The starting design is an antibody Fv directed against a bacterial carbon monoxide dehydrogenase, of which the sequence here may be a single domain.

Starting design: VH: QVELVQSGAEVKKPGESLKISCKGSGYTFTDYFIGWVRQAPGKGLEWMGIIYPGSSDTRYSPSFQGQVTISADKSISTAYLQWSSLKASDTAMYYCARIGFGKSDGGDIYWGQGTLVTVSS VL: DIALTQPASVSGSPGQSITISCTGTSSDIEYFVFVSWYQQHPGKAPKLMIYENNKRPSGVSNRFSGSKSGNTASLTISGLQAEDEADYYCSSFDIFSADLVFGGGTKLTVL

Target: MSILLAGHTSVKIEGVRELPAPRERVWSMLMDPAVLSRCLPGCESLEPAGTNSYKATLKVGIAAIKGSFSGTVSLTDLNQPESFKLVLESSGKQGFVRGVAAIKLTDKGQVTELSYFGEGQVGGMLASVGQRMLQGVASSQLHKFFEAFEREVRGA

Predicted structure:
């Protein structure tokens, strides 16, 4: 069993957020690709590719070497309105990102507690960046997503 | 101890070619990025581009794409910055830097001592 | 090109504190994750003063501190001394485009 694992760096994410809406409404918004496309940083397209599966293109960066990542986002293991998994597989010129995140929604009445735990791998030139920097970037992207999502929740 | 040693100062005429070097020691050369930074006389720092010697992946700032070539020879732990035809506006101090971005303790950028390039007729 | 904006100059008297700002000019600033600050005396290579927004390398005085809030990073120098007179640059790195961005620099004068 000879394994060549060069060029991979693992990133873990976890956290808890409170969202100002009932759990069923949070669930329906998380399942809505129009809402997701507005909340995902750099999202250029999020088009249906199957049941709860989307072909995504995300633009990251604006330098002369424009970084686009394309691939699939799938929502799996749905236990409405309580939990699901998000599966990401994407690639671009600069490398690839693969990941799975488990999402749980806890009913608190007019407030929903969202908890998440995920793990991903990055490869190519992205794997040459240190883990602290990659986790910082992942945290920043999650913060941007949830700020946008809370805005959607409040504005609907 | 991490050290980047650059080649010596150069005096050139417009139209001449030039290749300057940056030799890294005290670390595994293929595990870190090497970036190149220009500083024209009396001006600020300008990023030119970056290479990952482990894969030879190279990226250029828009201002320098097509203007210079960045390369590395990992067998001698050396990165290069190269011009095919120098212009007077290429007169500047050129720095190489090893960039870790959180890969090691300190997350440090280590700078070479600089190479002064003077291009005049 | 993504820009980081710094004031062209700041000044202070010995013993005072000053703050140098660094503001990203693009709303798409994924690379404003980790900010570094460099001190450069005339004729010398830049010296790292702050990395990862607010961390000091070994050998850098605790008079130097960094912070970041939203799209703005700050370098604060307390107890100003004559040797602090230099140019100061902020920088950030976009890992997806491999774009290393520098601010335009701030000349600090100690009066």
């Amino acid at each position: 069993m000879s394994i060549l694992l060069a060029g991979h760096t693992s990133v873990k994410i976890e956290g808890v957020r409170e969202l100002p809406a009932p759990r069923e409404r949070v669930w329906s918004m998380l399942m809505d690709p129009a809402v997701l496309s507005r909340c995902l940083p750099g999202c250029e397209s999020l088009e249906p590719a199957g049941t709860n599966s989307y072909k995504a293109t995300l633009k990251v960066g604006i330098a002369a070497i424009k970084g686009s990542f394309s691939g699939t986002v799938s929502l799996t293991d749905l236990n409405q309105p309580e939990s699901f998994k998000l599966v990401l597989e994407s690639s671009g010129k600069q490398g690839f990102v693969r990941g799975v995140a488990a999402i749980k929604l806890t009913d608190k009445g007019q407030v929903t507690e969202l908890s998440y735990f995920g793990e991903g791998q990055v490869g190519g030139m992205l794997a040459s960046v240190g883990q602290r920097m990659l986790q910082g970037v992942a945290s920043s992207q999650l913060h941007k997503f949830f700020e946008a999502f809370e805005r959607e929740v409040r504005g609907a | 101890q991490v050290e980047l040693v650059q080649s010596g100062a150069e005096v050139k005429k417009p139209g001449e070619s030039l290749k300057i070097s940056c030799k890294g020691s005290g670390y595994t050369f293929t595990d870190y990025f090497i970036g190149w930074v220009r500083q024209a006389p009396g001006k600020g720092l300008e990023w030119m581009g970056i290479i990952y010697p482990g894969s030879s992946d190279t990226r250029y700032s828009p201002s320098f794409q097509g203007q210079v070539t960045i390369s590395a020879d990992k067998s001698i732990s050396t990165a290069y910055l190269q011009w095919s035809s120098l212009k007077a506006s290429d007169t500047a101090m050129y720095y190489c830097a090893r960039i870790g971005f959180g890969k090691s303790d300190g997350g440090d950028i280590y700078w070479g001592q600089g190479t002064l390039v003077t291009v005049s007729s | 090109d993504i820009a980081l904006t710094q004031p062209a100059s700041v000044s202070g008297s010995p013993g005072q504190s000053i703050t140098i700002s660094c503001t990203g000019t693009s709303s798409d600033i994924e690379y404003f994750v980790f900010v570094s600050w460099y001190q450069q005396h005339p004729g010398k290579a830049p010296k790292l003063m702050i990395y990862e927004n607010n961390k000091r390398p070994s050998g850098v005085s605790n008079r130097f501190s960094g912070s970041k809030s939203g799209n703005t990073a700050s370098l604060t120098i307390s107890g100003l001394q004559a040797e602090d007179e230099a140019d100061y640059y902020c920088s950030s790195f976009d890992i997806f485009s491999a774009d290393l961005v520098f601010g335009g620099g701030t000349k600090l004068t100690v009066l």

Every structure and binding effect described here is inferred by computation, not observed. Residues are numbered sequentially along each chain.

The Fv sits mainly on a largely helical stretch of the target, from M125 to V137. Heavy-chain F33 and Y52 rest on target M125 and S128, while CDR-H3 hydrogen-bonds to target G130 and R132. Light-chain V33, F34, F93 and I95 cover the patch around target M133 and V137, and light-chain E52 forms a salt bridge with target R132.

## Round 1

What does heavy-chain G102E do in CDR-H3?

Result: Predicted affinity is far lower. The glycine's backbone hydrogen-bonds to target R132, whereas the variant cannot be placed reliably. Glutamate might seem a natural partner for arginine, but its long side chain may not fit here.

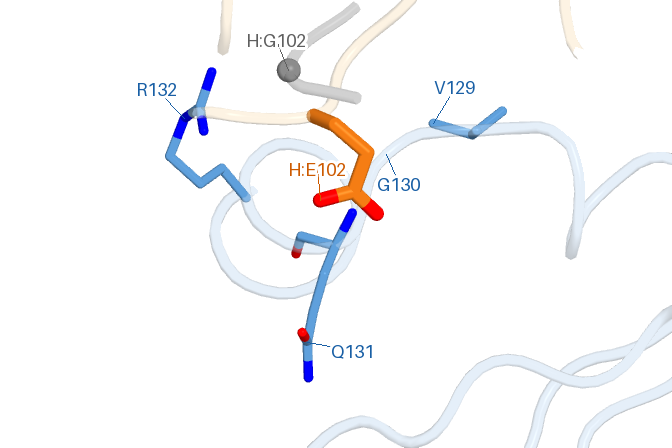
Heavy-chain G102E is laid onto the earlier pose, with the old residue gray, the new one orange, and target V129, G130, Q131 and R132 blue. Throughout, dashed lines are the polar contacts of just the one model drawn; the text counts only contacts that most of the models share.

## Round 2

How does heavy-chain D57N, which removes a CDR-H2 charge, fare?

Result: It comes out behind in the prediction. The aspartate only grazes target M125, and the variant's position is uncertain. So slight a contact does not explain the loss.

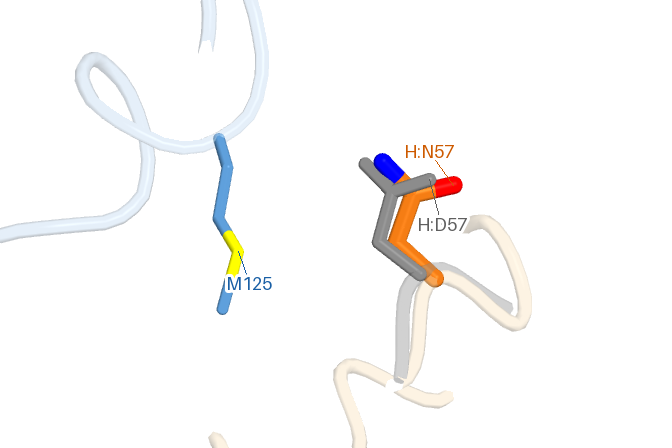
Heavy-chain D57N is overlaid on the earlier pose beside target M125.

## Round 3

What follows from heavy-chain Y52N, also in CDR-H2?

Result: The variant is predicted to bind more weakly. Tyrosine lies against target S128, and with asparagine no dependable pose emerges. A small amide probably cannot replace the ring's broad packing surface.

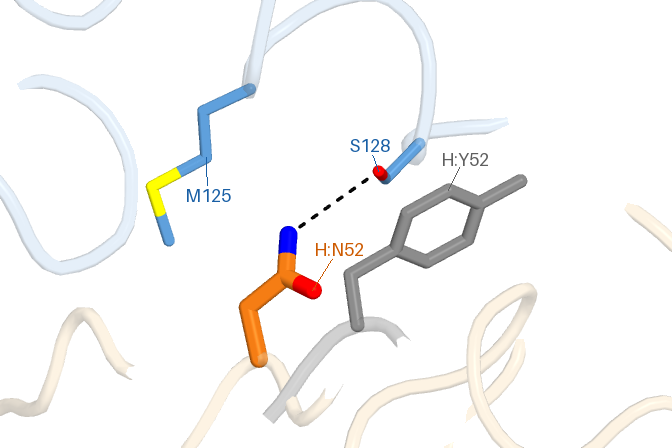
Heavy-chain Y52N is shown with target M125 and S128.

## Round 4

What happens when heavy-chain K103D reverses a CDR-H3 charge?

Result: The substitution is computed to be unfavorable in this design. Lysine rests against target G130, while the aspartate's contacts cannot be assigned, leaving the cause unclear.

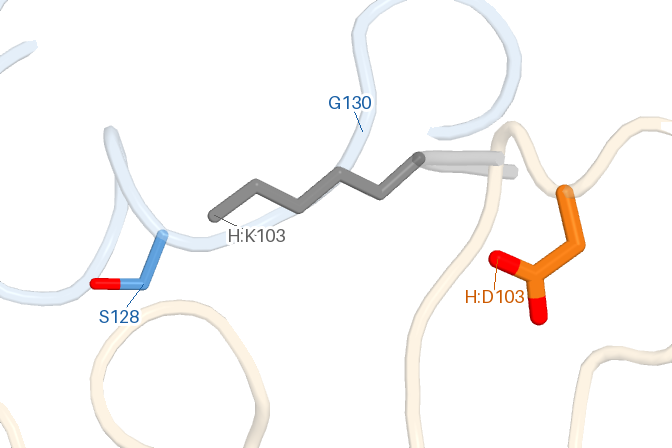
Heavy-chain K103D is superimposed on the earlier pose near target S128 and G130.

## Round 5

How does light-chain F34V in CDR-L1 compare with the current lead?

Result: It is predicted to be harmful. Phenylalanine spans target R132 and M133, and the valine variant has no well-defined placement. Valine is still hydrophobic but may be too short to cover both.

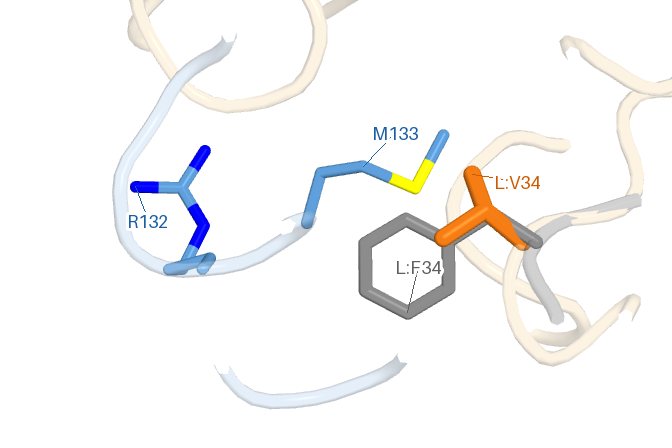
Light-chain F34V is laid onto the earlier pose with target R132 and M133.

## Round 6

What about an acid at that position, light-chain F34E?

Result: Predicted affinity is lower. The ring that covers target R132 and M133 is gone, and the pose is again uncertain. Taken with valine, this suggests that the site needs a large nonpolar face. The starting design remains the current lead.

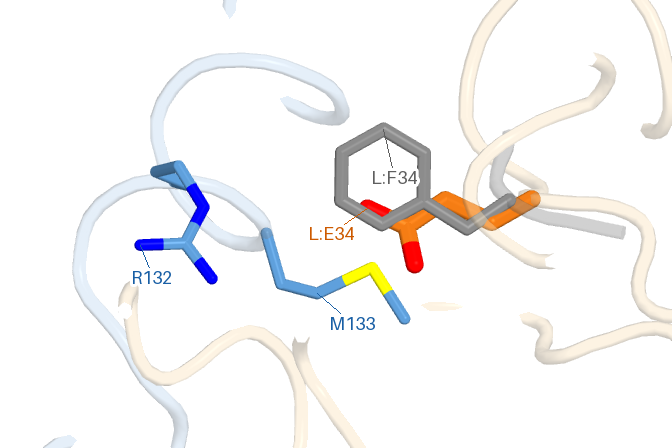
Light-chain F34E is overlaid on the earlier pose with target R132 and M133.

## Round 7

What does heavy-chain Y52S do?

Result: The variant comes out behind in the prediction and cannot be positioned with confidence. Serine keeps a hydroxyl but, like asparagine, lacks the ring, which suggests that tyrosine's bulk against target S128 matters.

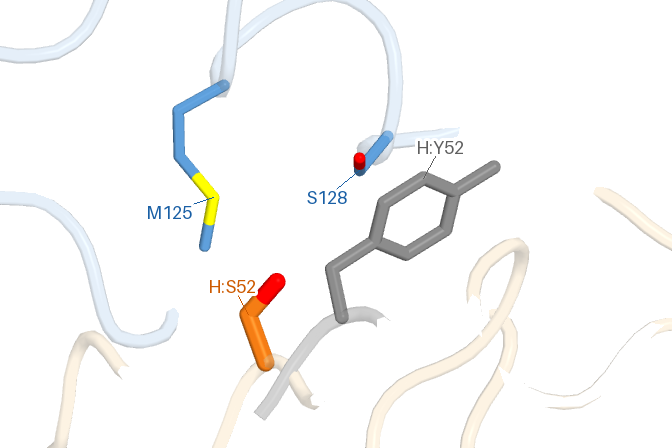
Heavy-chain Y52S is shown beside target M125 and S128.

## Round 8

What is the effect of light-chain A98L in CDR-L3?

Result: The variant is predicted to bind far more tightly and becomes the current lead. Alanine makes no consistent contact, whereas leucine reaches target Q94 and M125, plausibly burying more nonpolar surface. The Fv also shifts: heavy-chain D57 settles against target M125, light-chain Y31 meets target I62, and light-chain D94 hydrogen-bonds to that isoleucine's backbone.

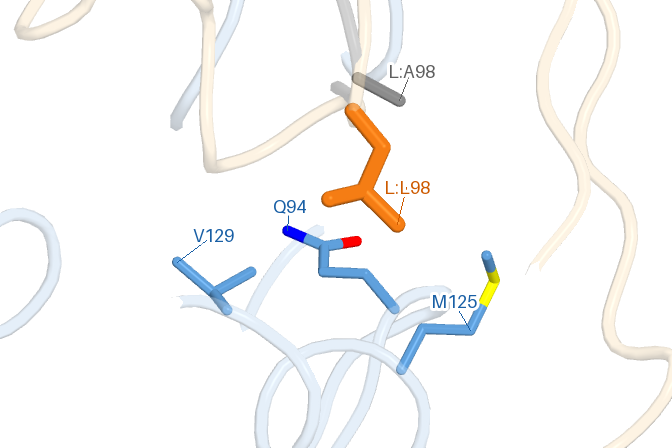
Light-chain A98L is shown with target Q94, M125 and V129.

## Round 9

How does G102P/E30M fare, with proline in the heavy chain and methionine in the light chain?

Result: The pair is computed to be strongly unfavorable. In the current lead, heavy-chain G102 hydrogen-bonds through its backbone to target R132, and light-chain E30 in CDR-L1 forms a salt bridge with target K144. The variant has no trustworthy pose. Proline may distort CDR-H3 and methionine cannot form the bridge, but their effects cannot be separated.

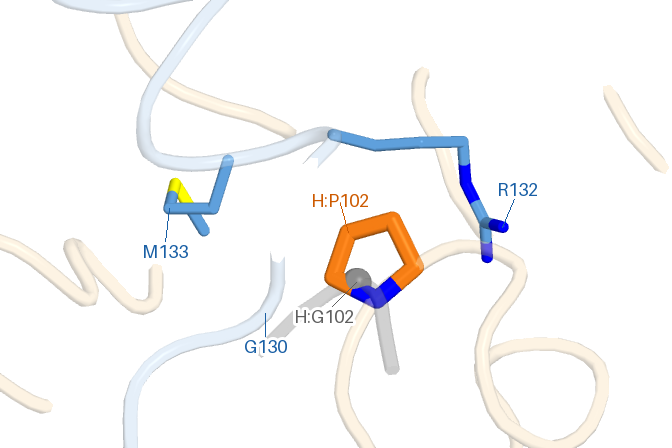
Heavy-chain G102P is laid onto the earlier pose near target G130, R132 and M133.

## Round 10

What comes of trimming a CDR-L3 side chain with light-chain I95V?

Result: It is predicted to be harmless, with no real gain, and is not kept. Isoleucine touches target L126, L134 and V137, of which valine retains only V137. New contacts from light-chain I29 to target V60 and G61, and from light-chain D94 to target G61, may compensate.

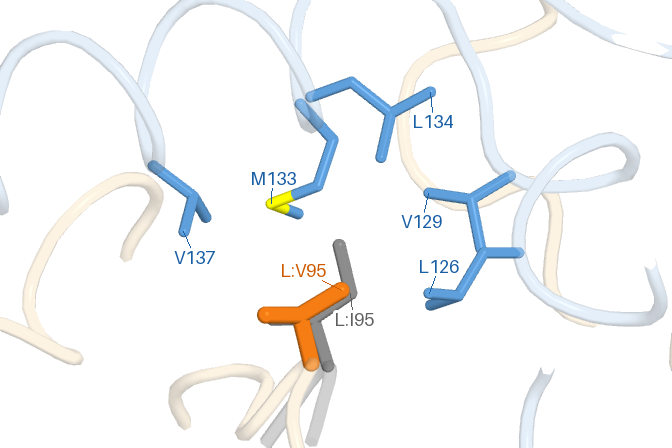
Light-chain I95V is shown among target L126, V129, M133, L134 and V137.

## Round 11

What does light-chain D99W do in the same loop?

Result: Predicted affinity is higher, and the substitution joins A98L in the current lead. Aspartate has no lasting contact with the target, while tryptophan lies against target I65, a hydrophobic loop residue that probably suits its large ring. Light-chain Y31 also gains contact with target V60 and G61, and light-chain D94 with target G61.

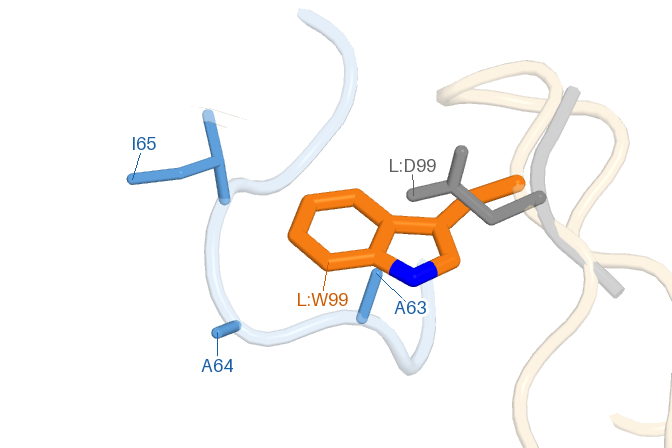
Light-chain D99W is shown with target A63, A64 and I65.

## Round 12

How does light-chain Y31A/L98G compare?

Result: It comes out far behind in the prediction. Tyrosine's packing against target V60, G61 and Q141 gives way to a hydrogen bond from the alanine backbone to target S140. Leucine's packing against target Q94 and M125 gives way to a backbone hydrogen bond with target A63. The Fv shifts, and heavy-chain F33 leaves target M125 for A63 and A64. Lost side-chain packing is a likely cause, though neither substitution is tested alone.

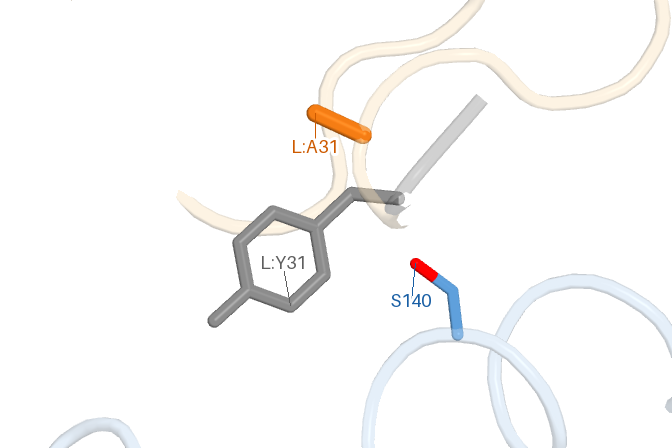
Light-chain Y31A is shown near target S140, with the old binder laid onto the new pose.

## Round 13

What follows from light-chain E30L?

Result: Predicted affinity is essentially unchanged, so the current lead stays. The glutamate, whose backbone now hydrogen-bonds to target S140, is replaced by a leucine that just brushes target Q141. Light-chain Y31 loses target V60 and G61, while heavy-chain P62 and light-chain W99 gain target A64, perhaps an even trade.

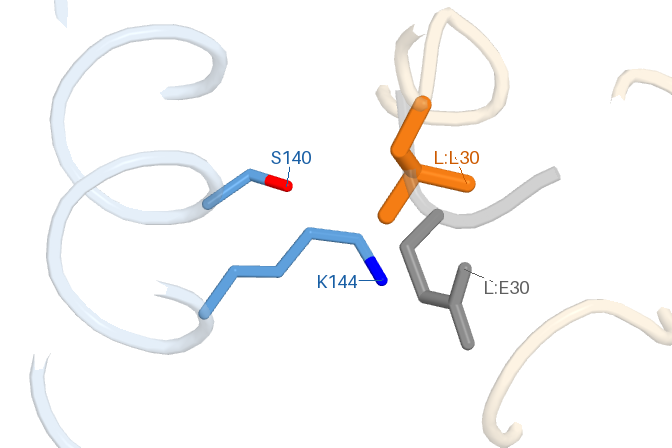
Light-chain E30L is shown with target S140 and K144.

## Round 14

What happens with heavy-chain G102D/K103D?

Result: The pair is predicted to be helpful and is carried forward. Heavy-chain position 102 only skims the target before and after. At 103, lysine's hydrogen bond to the target S128 backbone is replaced by one from the aspartate's backbone to target R132, and heavy-chain D108 gains a salt bridge with that arginine.

A more acidic loop may suit R132, but charge cannot be the whole explanation, since G102E and K103D are each predicted to harm the starting design. The difference could lie in the pairing, the shorter acid at 102, or the pose after the light-chain substitutions.

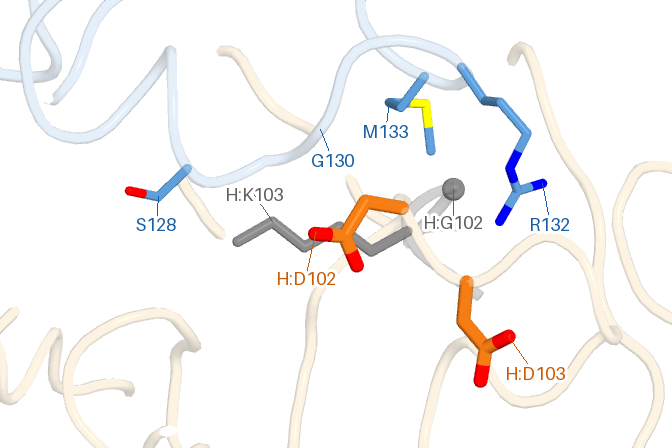
Heavy-chain G102D/K103D is shown with target S128, G130, R132 and M133.

## What the target wants

The best design combines light-chain A98L/D99W with heavy-chain G102D/K103D. It is predicted to bind far more tightly than the start, with moderate confidence in the modelled interface.

Final design: VH: QVELVQSGAEVKKPGESLKISCKGSGYTFTDYFIGWVRQAPGKGLEWMGIIYPGSSDTRYSPSFQGQVTISADKSISTAYLQWSSLKASDTAMYYCARIGFDDSDGGDIYWGQGTLVTVSS VL: DIALTQPASVSGSPGQSITISCTGTSSDIEYFVFVSWYQQHPGKAPKLMIYENNKRPSGVSNRFSGSKSGNTASLTISGLQAEDEADYYCSSFDIFSLWLVFGGGTKLTVL

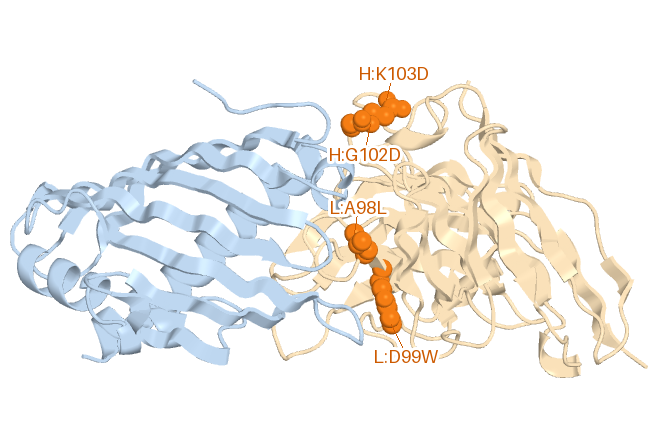
The final complex shows the target in pale blue and the binder in pale orange, with side chains that differ from the start as orange spheres.

The predictions favor broad hydrophobic coverage of the target's helical stretch and neighboring loops. Heavy-chain F33, Y52 and F101 and light-chain F34 supply aromatic faces for target M125, S128, V129 and M133. Leucine at light-chain 98 reaches target Q94 and M125, while light-chain Y31, D94 and W99 engage the target loop from G61 to A64. Target R132 is met by acids at light-chain 52 and heavy-chain 108, with aspartates at heavy-chain 102 and 103 supported only as a pair in this background.

Light-chain 95 tolerates valine and light-chain 30 tolerates leucine, without predicted gain. The predictions argue against giving up the rings at heavy-chain 52 and light-chain 34, shrinking light-chain 31 and 98 together, or placing asparagine at heavy-chain 57. At heavy-chain 102 they disfavor glutamate and possibly proline, and an added acid near target R132 is no guarantee of higher predicted affinity.